# An antibody Fv against an excisionase-family DNA-binding protein

The surface this antibody covers combines greasy helical side chains with exposed backbone and the beginning of a C-terminal tail. It belongs to an excisionase-family DNA binding domain-containing protein from Methylobacterium pseudosasicola, and the sequence shown may represent one domain.

Target: MTANERGQTGAKTISVEEAGRWLGVSRNTAYEAAGRGEIPTIKIGRLLRVPVAPFERMLGLSANSAEAA

Starting Fv: VH: EVQLVQSGPELKKPGASVKVSCKASGYNFTEHAINWVRQAPGQGLEWMGWIVPKVGKSTYADDFKGRFVFSLDTSVSTAYLQISSLKAEDTAVYYCERGDVYDNWGQGTLVTVSS VL: DIQVTQSPSSLSASVGDRVTITCITSTDVGSKLNWYQQKPGKVPKLLISGASTLQPGVPSRFSGSGSGTDFTLTISSLQPEDVATYYCLQYNYLPFTFGQGTKVEIK

This is the structural model for those sequences.
């Protein structure tokens, strides 16, 4: 994780490659998984990004109770 | 409601293997990771690693690379921890855990390794 | 690997006392630190997520603070049912790491 993450709030994204590092897979494998819908992604222009909140929920990194509604 | 129900206690000899199950219910099993946590008797909690069903990939903490294997059977919404070549120091309670909403822990499985 | 050091390892306090437990991480983990309570013979229970977010059903006498490397769990008025071991967990870097635990007892 980088120092940039300490000063930011709100909706955040990471690269598909970085999501792959969290999953223990190569860049190519991460892009293949994203293409199959196994990694949550959004498009920002032509760029494919991984929204941090849903990705962290998939990994069990957040005990977020607010999402029941 | 979300529930994680683990298999019962195991008594094993050194050198044997054990497979602990963790059956999930009350949610879409493939949408959330399963963490494994160890607690030796009288000792603290250790994060062993996790398995991510959506990708089918495991990550292990350094001390658990080798003899410890996580796996899944999505047809029965069950995660497994297999420990091979058991040693006395593997004696512990093993927990499965889904840590996102409402802190869902299994009840723990005591594995005892004794001559 | 990130080291997480809890202080103290154990403490004994009277009912009504303010109790403070600290966790120090070897590297800046932002706010990605949870606090767990484990009562004797029970499974761990999440008290505080993200350094300061109190979980549903957890009494308001519990609070968490800190960011970066220094984190505190506070029990504003210790109750008999708070006898437990408390653990912090950093989850900003793999592998995730628990502190060694703080055992809280009543005098």
């Amino acid at each position: 994780m980088t120092a940039n993450e300490r000063g930011q709030t709100g909706a955040k994204t990471i690269s598909v490659e970085e999501a792959g590092r969290w999953l223990g897979v190569s860049r190519n494998t991460a892009y293949e998984a994203a293409g199959r819908g196994e990694i949550p992604t959004i498009k920002i222009g032509r760029l494919l990004r991984v929204p941090v909140a849903p990705f962290e929920r998939m990994l069990g990194l957040s005990a977020n109770s607010a999402e029941a509604a | 409601e979300v529930q994680l129900v683990q298999s019962g206690p195991e008594l094993k000899k050194p050198g044997a293997s054990v497979k602990v199950s963790c059956k999930a219910s009350g949610y879409n099993f493939t949408e959330h990771a399963i963490n494994w946590v160890r607690q030796a008797p009288g000792q603290g909690l250790e994060w062993m690693g996790w398995i991510v069903p959506k990708v089918g990939k495991s990550t292990y903490a350094d001390d658990f690379k080798g003899r410890f294997v996580f796996s899944l059977d999505t047809s029965v919404s069950t995660a497994y921890l297999q420990i091979s070549s058991l040693k006395a120091e593997d004696t512990a309670v093993y927990y499965c855990e889904r840590g996102d909403v409402y802190d869902n822990w299994g009840q723990g499985t005591l594995v005892t390794v004794s001559s | 690997d990130i080291q997480v050091t809890q202080s103290p390892s154990s403490l004994s306090a009277s009912v009504g006392d303010r109790v403070t437990i600290t966790c120090i991480t070897s590297t800046d983990v932002g706010s990605k630190l949870n606090w767990y309570q484990q009562k004797p013979g029970k499974v761990p229970k999440l008290l505080i997520s993200g350094a300061s977010t109190l979980q549903p059903g957890v009494p308001s006498r519990f609070s968490g603070s800190g960011s970066g490397t220094d984190f505190t769990l506070t029990i504003s008025s210790l109750q008999p049912e708070d006898v437990a071991t408390y653990y912090c967990l950093q989850y900003n870097y793999l592998p995730f790491t628990f502190g060694q635990g703080t055992k809280v007892e009543i005098k």

Numbering runs sequentially along each chain. Antibody residues are marked heavy or light, and all others belong to the target. Every structure and binding outcome here is computed, and none has been tested by experiment. Each candidate is made from, and compared with, the best design so far, called the baseline.

## Light CDR3 and target W22

The first candidate, light L94H, is predicted to bind worse. The original leucine rests against the indole ring of target W22, whereas the histidine version cannot be placed reliably on the target. A polar ring may be a poorer partner here than a branched hydrocarbon.

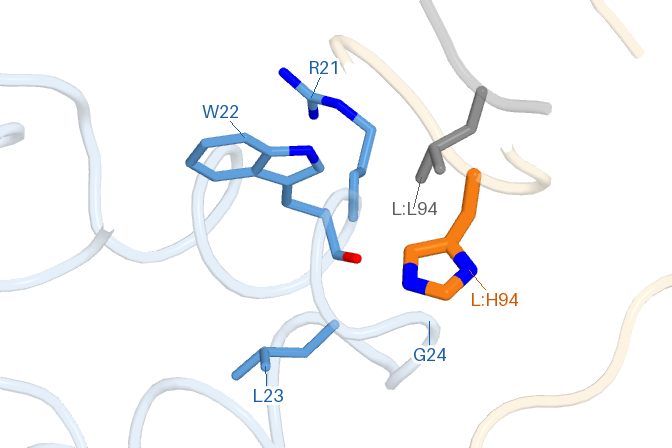
Light L94H beside target R21, W22, L23 and G24, with the old side chain gray, the new one orange and target residues blue. Throughout, dashed lines are the polar contacts of just the one model drawn; a bond that most other predictions lack is treated as absent in the text.

Heavy E31N + light L94F underperforms in silico. In the baseline, heavy E31 in CDR1 only grazes target M58, while light L94 meets W22. The new complex is too uncertain to interpret. Phenylalanine may fit less well than leucine, but its effect cannot be separated from that of the asparagine.

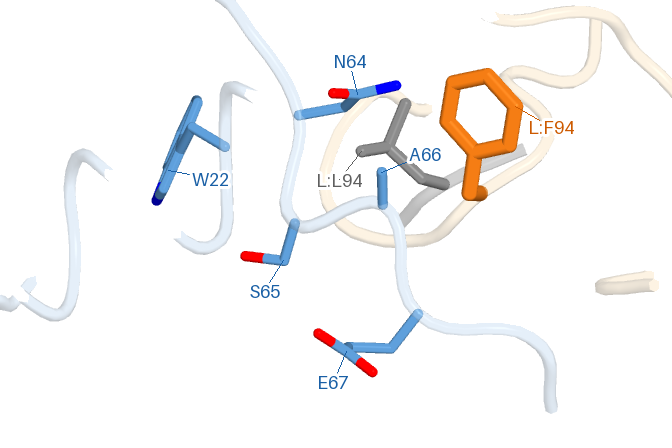
Light L94F with target W22 and N64 through E67.

With heavy V55G + light F96L, the modelled interaction gets stronger. Heavy position 55, in CDR2, goes from leaning against target E38 to scarcely reaching it. Light position 96 keeps target L61 but lets go of W22. Elsewhere, heavy V52 loses target L59, heavy K54 loses M58, and heavy K57 approaches the similarly charged R36. These changes do not explain the gain, although smaller side chains might ease crowding. Both replacements enter the baseline.

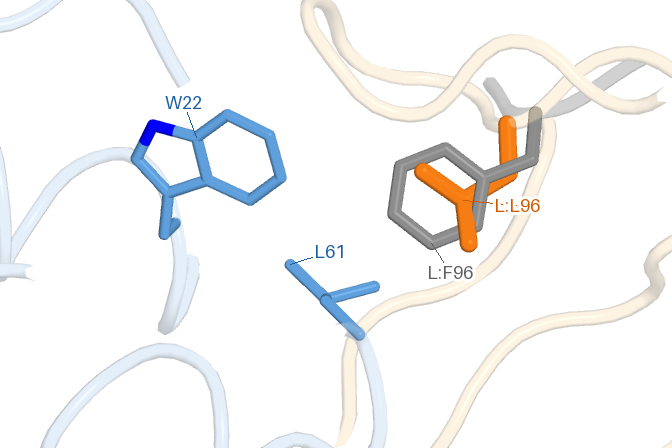
Light F96L with target W22 and L61.

## The hydrophobic patch and its rim

Heavy A33G is predicted to bind far worse. This CDR1 alanine forms a backbone-to-backbone hydrogen bond with target M58 and sets its methyl group against L59. With glycine, no dependable binding arrangement emerges. Glycine could in principle make the same bond, so the likely costs are the missing methyl and a more flexible backbone.

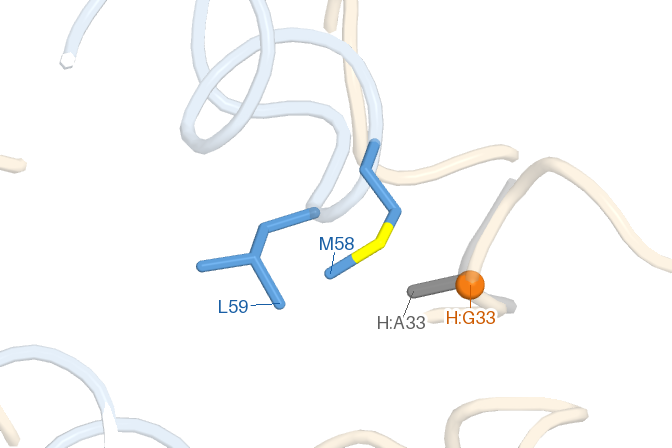
Heavy A33G, laid onto the baseline pose, with target M58 and L59.

The modelled interaction gets weaker with light Y93K. Tyrosine and lysine both merely brush target W22, so the contacts offer no clear explanation. The aromatic ring might help shape light CDR3, or the added charge might be unwelcome.

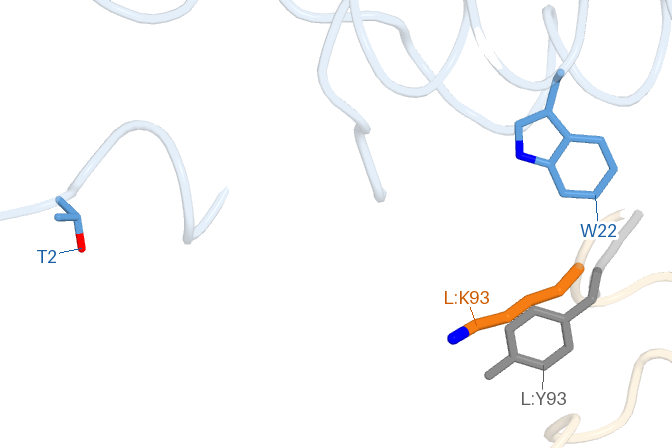
Light Y93K with target T2 and W22.

Heavy V101T underperforms by a wide margin in silico. The CDR3 valine lies against target A63 and S65, and the threonine version has no trustworthy placement. The two side chains are nearly the same shape, which suggests that the site prefers a methyl to a hydroxyl that must shed its water.

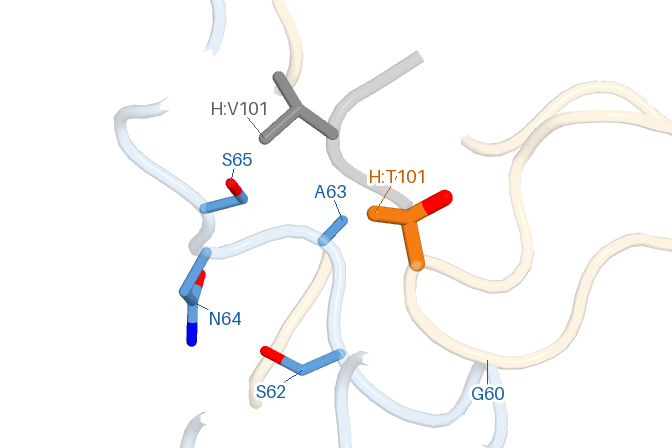
Heavy V101T, laid onto the baseline pose, with target G60 and S62 through S65.

Heavy G99A + light Y91D is predicted to bind much worse. Beforehand, the heavy CDR3 glycine just reaches target G60 and the light CDR3 tyrosine covers L61. Afterwards, the orientation of the antibody is uncertain. An added methyl could crowd the loop, and a carboxylate is a poor cover for leucine, so either replacement could be responsible.

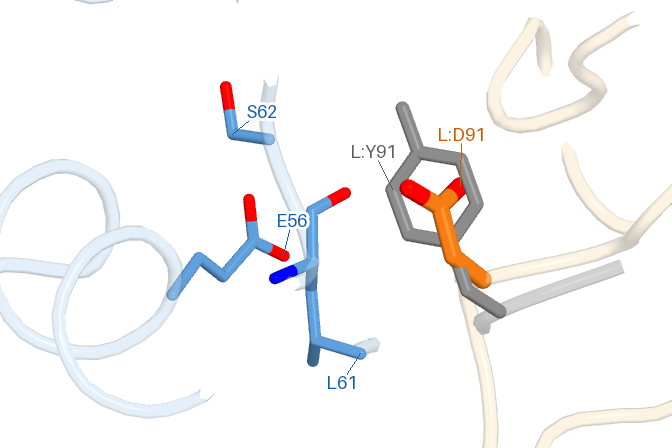
Light Y91D, laid onto the baseline pose, with target E56, L61 and S62.

With heavy V52S, the modelled interaction becomes far weaker. This CDR2 valine nestles against target L23 and M58, both nonpolar helix residues. The serine version yields no reliable complex, probably because a small polar group cannot supply the hydrophobic surface those residues need.

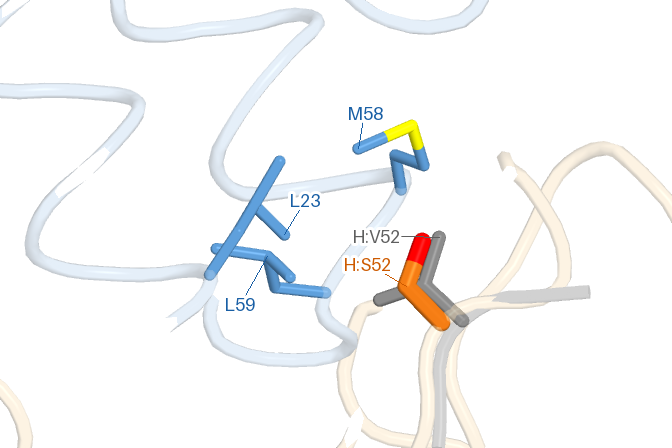
Heavy V52S, laid onto the baseline pose, with target L23, M58 and L59.

Light S49Y + light L94N underperforms in silico. At framework position 49, serine skims target A63 and N64, while tyrosine makes fuller contact with A63. The asparagine stays against target W22 and adds hydrogen bonds to the backbone of R21 and W22, and light L96 also reaches W22. The extra contacts may not repay the cost of burying an amide or accommodating the tyrosine, but neither replacement is tested alone.

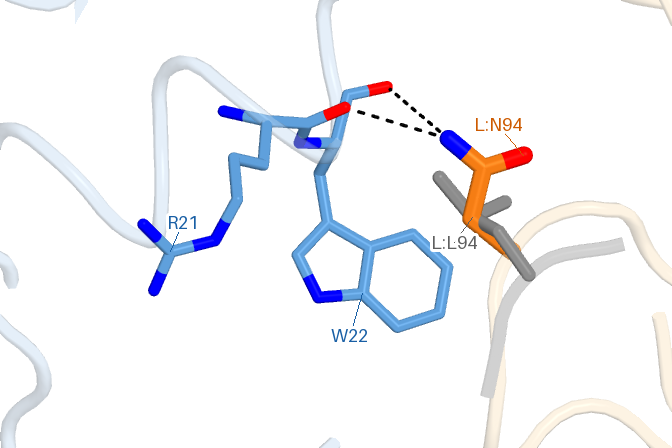
Light L94N with target R21 and W22.

## The target's helix end and the loop beyond

Heavy H32N is predicted to bind better. Histidine and asparagine at this CDR1 position both hydrogen-bond to the backbone of target R57, but the antibody shifts. Heavy D100 and V101 gain backbone hydrogen bonds with target G60, and heavy V101 also settles against that glycine, while light L96 leaves L61. The smaller side chain may let heavy CDR3 seat more favorably. This candidate becomes the baseline.

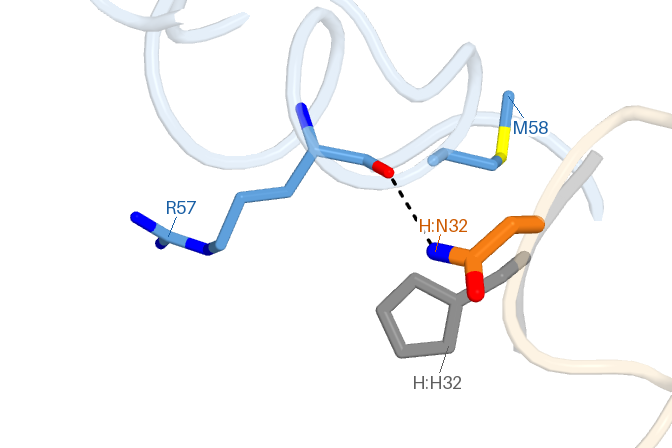
Heavy H32N with target R57 and M58.

Heavy D100I outperforms the baseline by a large margin in silico. Isoleucine keeps the backbone bond to target G60 and the contact with L61, but gives up aspartate's hydrogen bonds to S62. Heavy Y102 now meets target A63 and bonds to the backbone of N64. Meanwhile, heavy V101 loses G60, and heavy E31 nears the likewise negative target E67. The probable benefit is having hydrocarbon beside L61 where a charge had to be partly stripped of water. The replacement is carried forward.

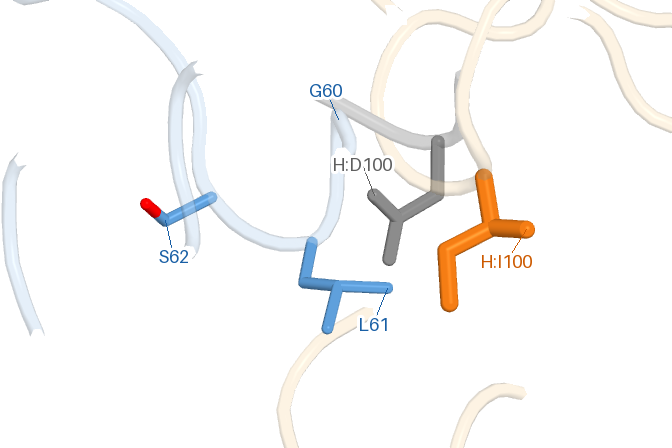
Heavy D100I with target G60, L61 and S62.

The modelled interaction gets much weaker with heavy G99N + light Y91V. Asparagine presses against target G60, which glycine only grazed, while valine scarcely reaches the L61 that tyrosine covered. Heavy V101 regains its backbone bond to G60, but heavy I100 loses target L61 and heavy Y102 loses A63. Uncovering L61 is a plausible cause. As before, these two positions change together, so their contributions remain entangled.

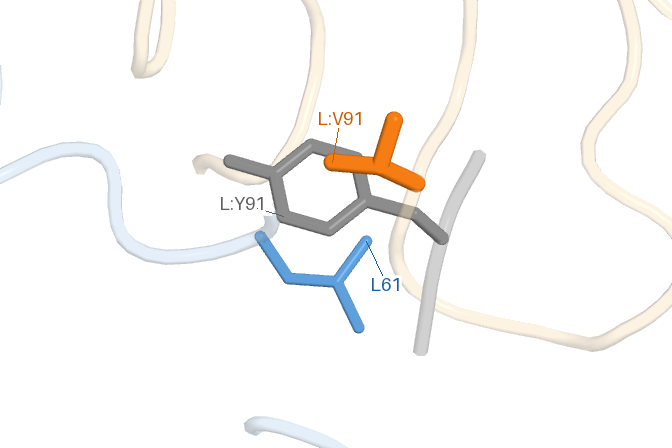
Light Y91V with target L61.

Heavy N32G + heavy R98D is predicted to bind far worse. Position 32 trades its bond to the backbone of target R57 for a backbone-to-backbone bond with M58. In CDR3, arginine's salt bridge to target E67 disappears, and aspartate finds no lasting partner. Heavy Y102 also loses its bond to target N64, although heavy K54 gains one to the backbone of G37. Reversing the charge near E67 may release the tail, but the glycine could contribute too.

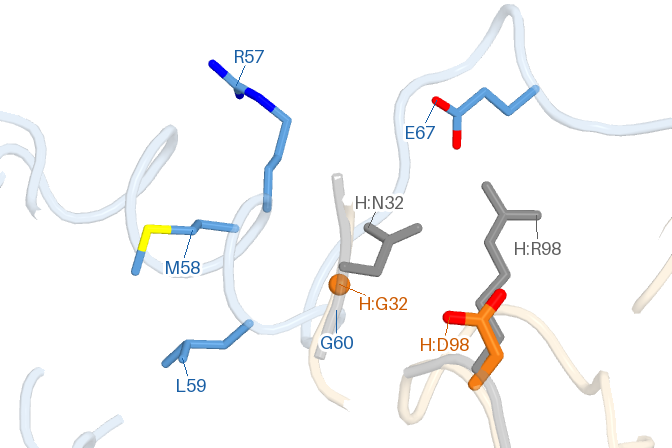
Heavy N32G + heavy R98D with target R57 through G60 and E67.

## The flanks at W22 and the tail

Light L94I leaves the modelled interaction about the same. Isoleucine lies against target W22 as leucine does, and heavy T59 picks up a contact with target G24. The position of the branch seems to matter little, and the baseline keeps leucine.

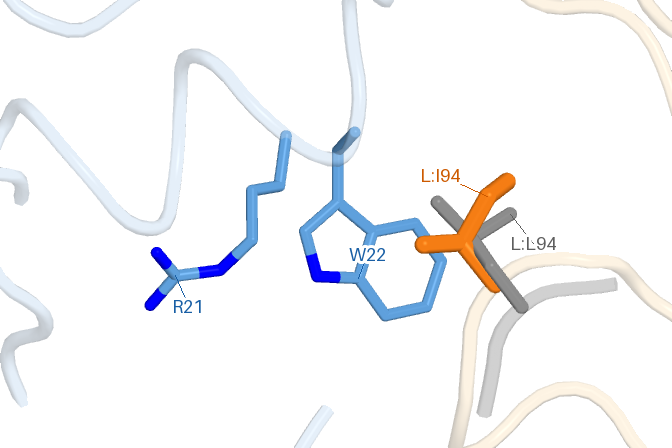
Light L94I with target R21 and W22.

Light L94M likewise performs on a par with the baseline in silico, and is not adopted. Methionine preserves the contact with target W22, and heavy T59 again meets G24. Taken together, the candidates at this position suggest a preference for a medium-sized, nonpolar side chain without a ring.

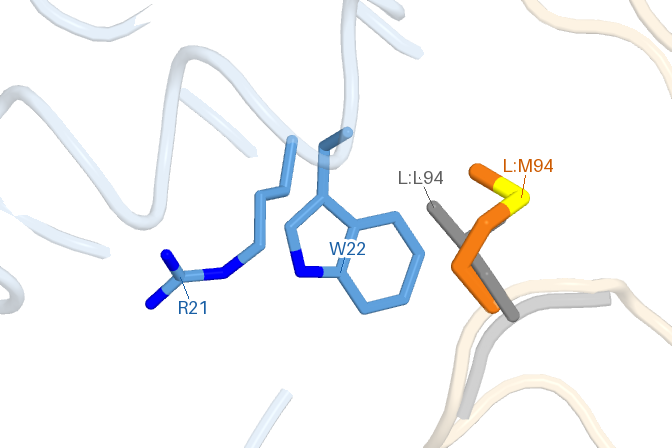
Light L94M with target R21 and W22.

Heavy Y102P is predicted to bind worse. The CDR3 tyrosine lies along target A63 and E67 and hydrogen-bonds to the backbone of N64, whereas proline only brushes S62. Heavy V101 recovers its backbone bond to target G60 but loses L61, and the salt bridge from heavy R98 to E67 disappears. Proline probably lacks the reach to hold the tail and may also reshape the loop.

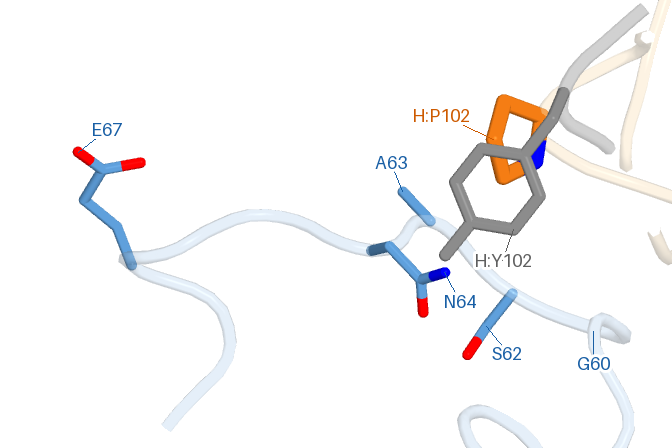
Heavy Y102P with target G60, S62, A63, N64 and E67.

## What the target asks of a binder

The best design overall carries heavy H32N + heavy V55G + heavy D100I + light F96L. It has a confidently modelled interface and is predicted to bind far better than the starting Fv.

Final Fv: VH: EVQLVQSGPELKKPGASVKVSCKASGYNFTENAINWVRQAPGQGLEWMGWIVPKGGKSTYADDFKGRFVFSLDTSVSTAYLQISSLKAEDTAVYYCERGIVYDNWGQGTLVTVSS VL: DIQVTQSPSSLSASVGDRVTITCITSTDVGSKLNWYQQKPGKVPKLLISGASTLQPGVPSRFSGSGSGTDFTLTISSLQPEDVATYYCLQYNYLPLTFGQGTKVEIK

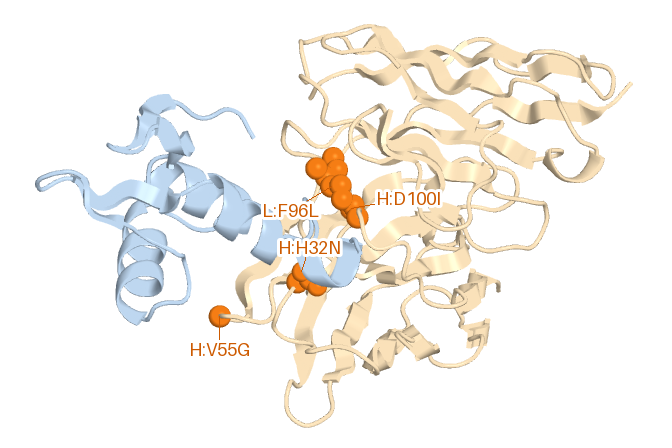
The final complex, with the target pale blue, the binder pale orange and side chains that differ from the start as orange spheres.

The predictions favor nonpolar cover for target W22, L23, M58, L59 and L61. Heavy W50 spans W22, L59 and L61, although it is never varied. Around it, the preferred residues are alanine at heavy 33, valine at heavy 52 and 101, and isoleucine at heavy 100. Light 94 accepts leucine, isoleucine or methionine against W22, and tyrosine is favored at light 93.

The favored polar contacts involve exposed target backbone: heavy N32 bonds to R57, heavy A33 to M58, heavy I100 to G60 and heavy Y102 to N64. Salt bridges join heavy R98 to target E67, heavy K57 to E38 and light K32 to E56. The case for keeping heavy R98, heavy G99 and light Y91 rests on paired replacements, as does the case for heavy G55 and light L96.

The predictions argue against putting polar or charged groups on the hydrophobic patch, removing the methyl at heavy 33, or placing proline at heavy 102. Extra hydrogen bonds are no guarantee of progress, since the large predicted gain at heavy 100 comes from trading a hydrogen-bonding side chain for a nonpolar one.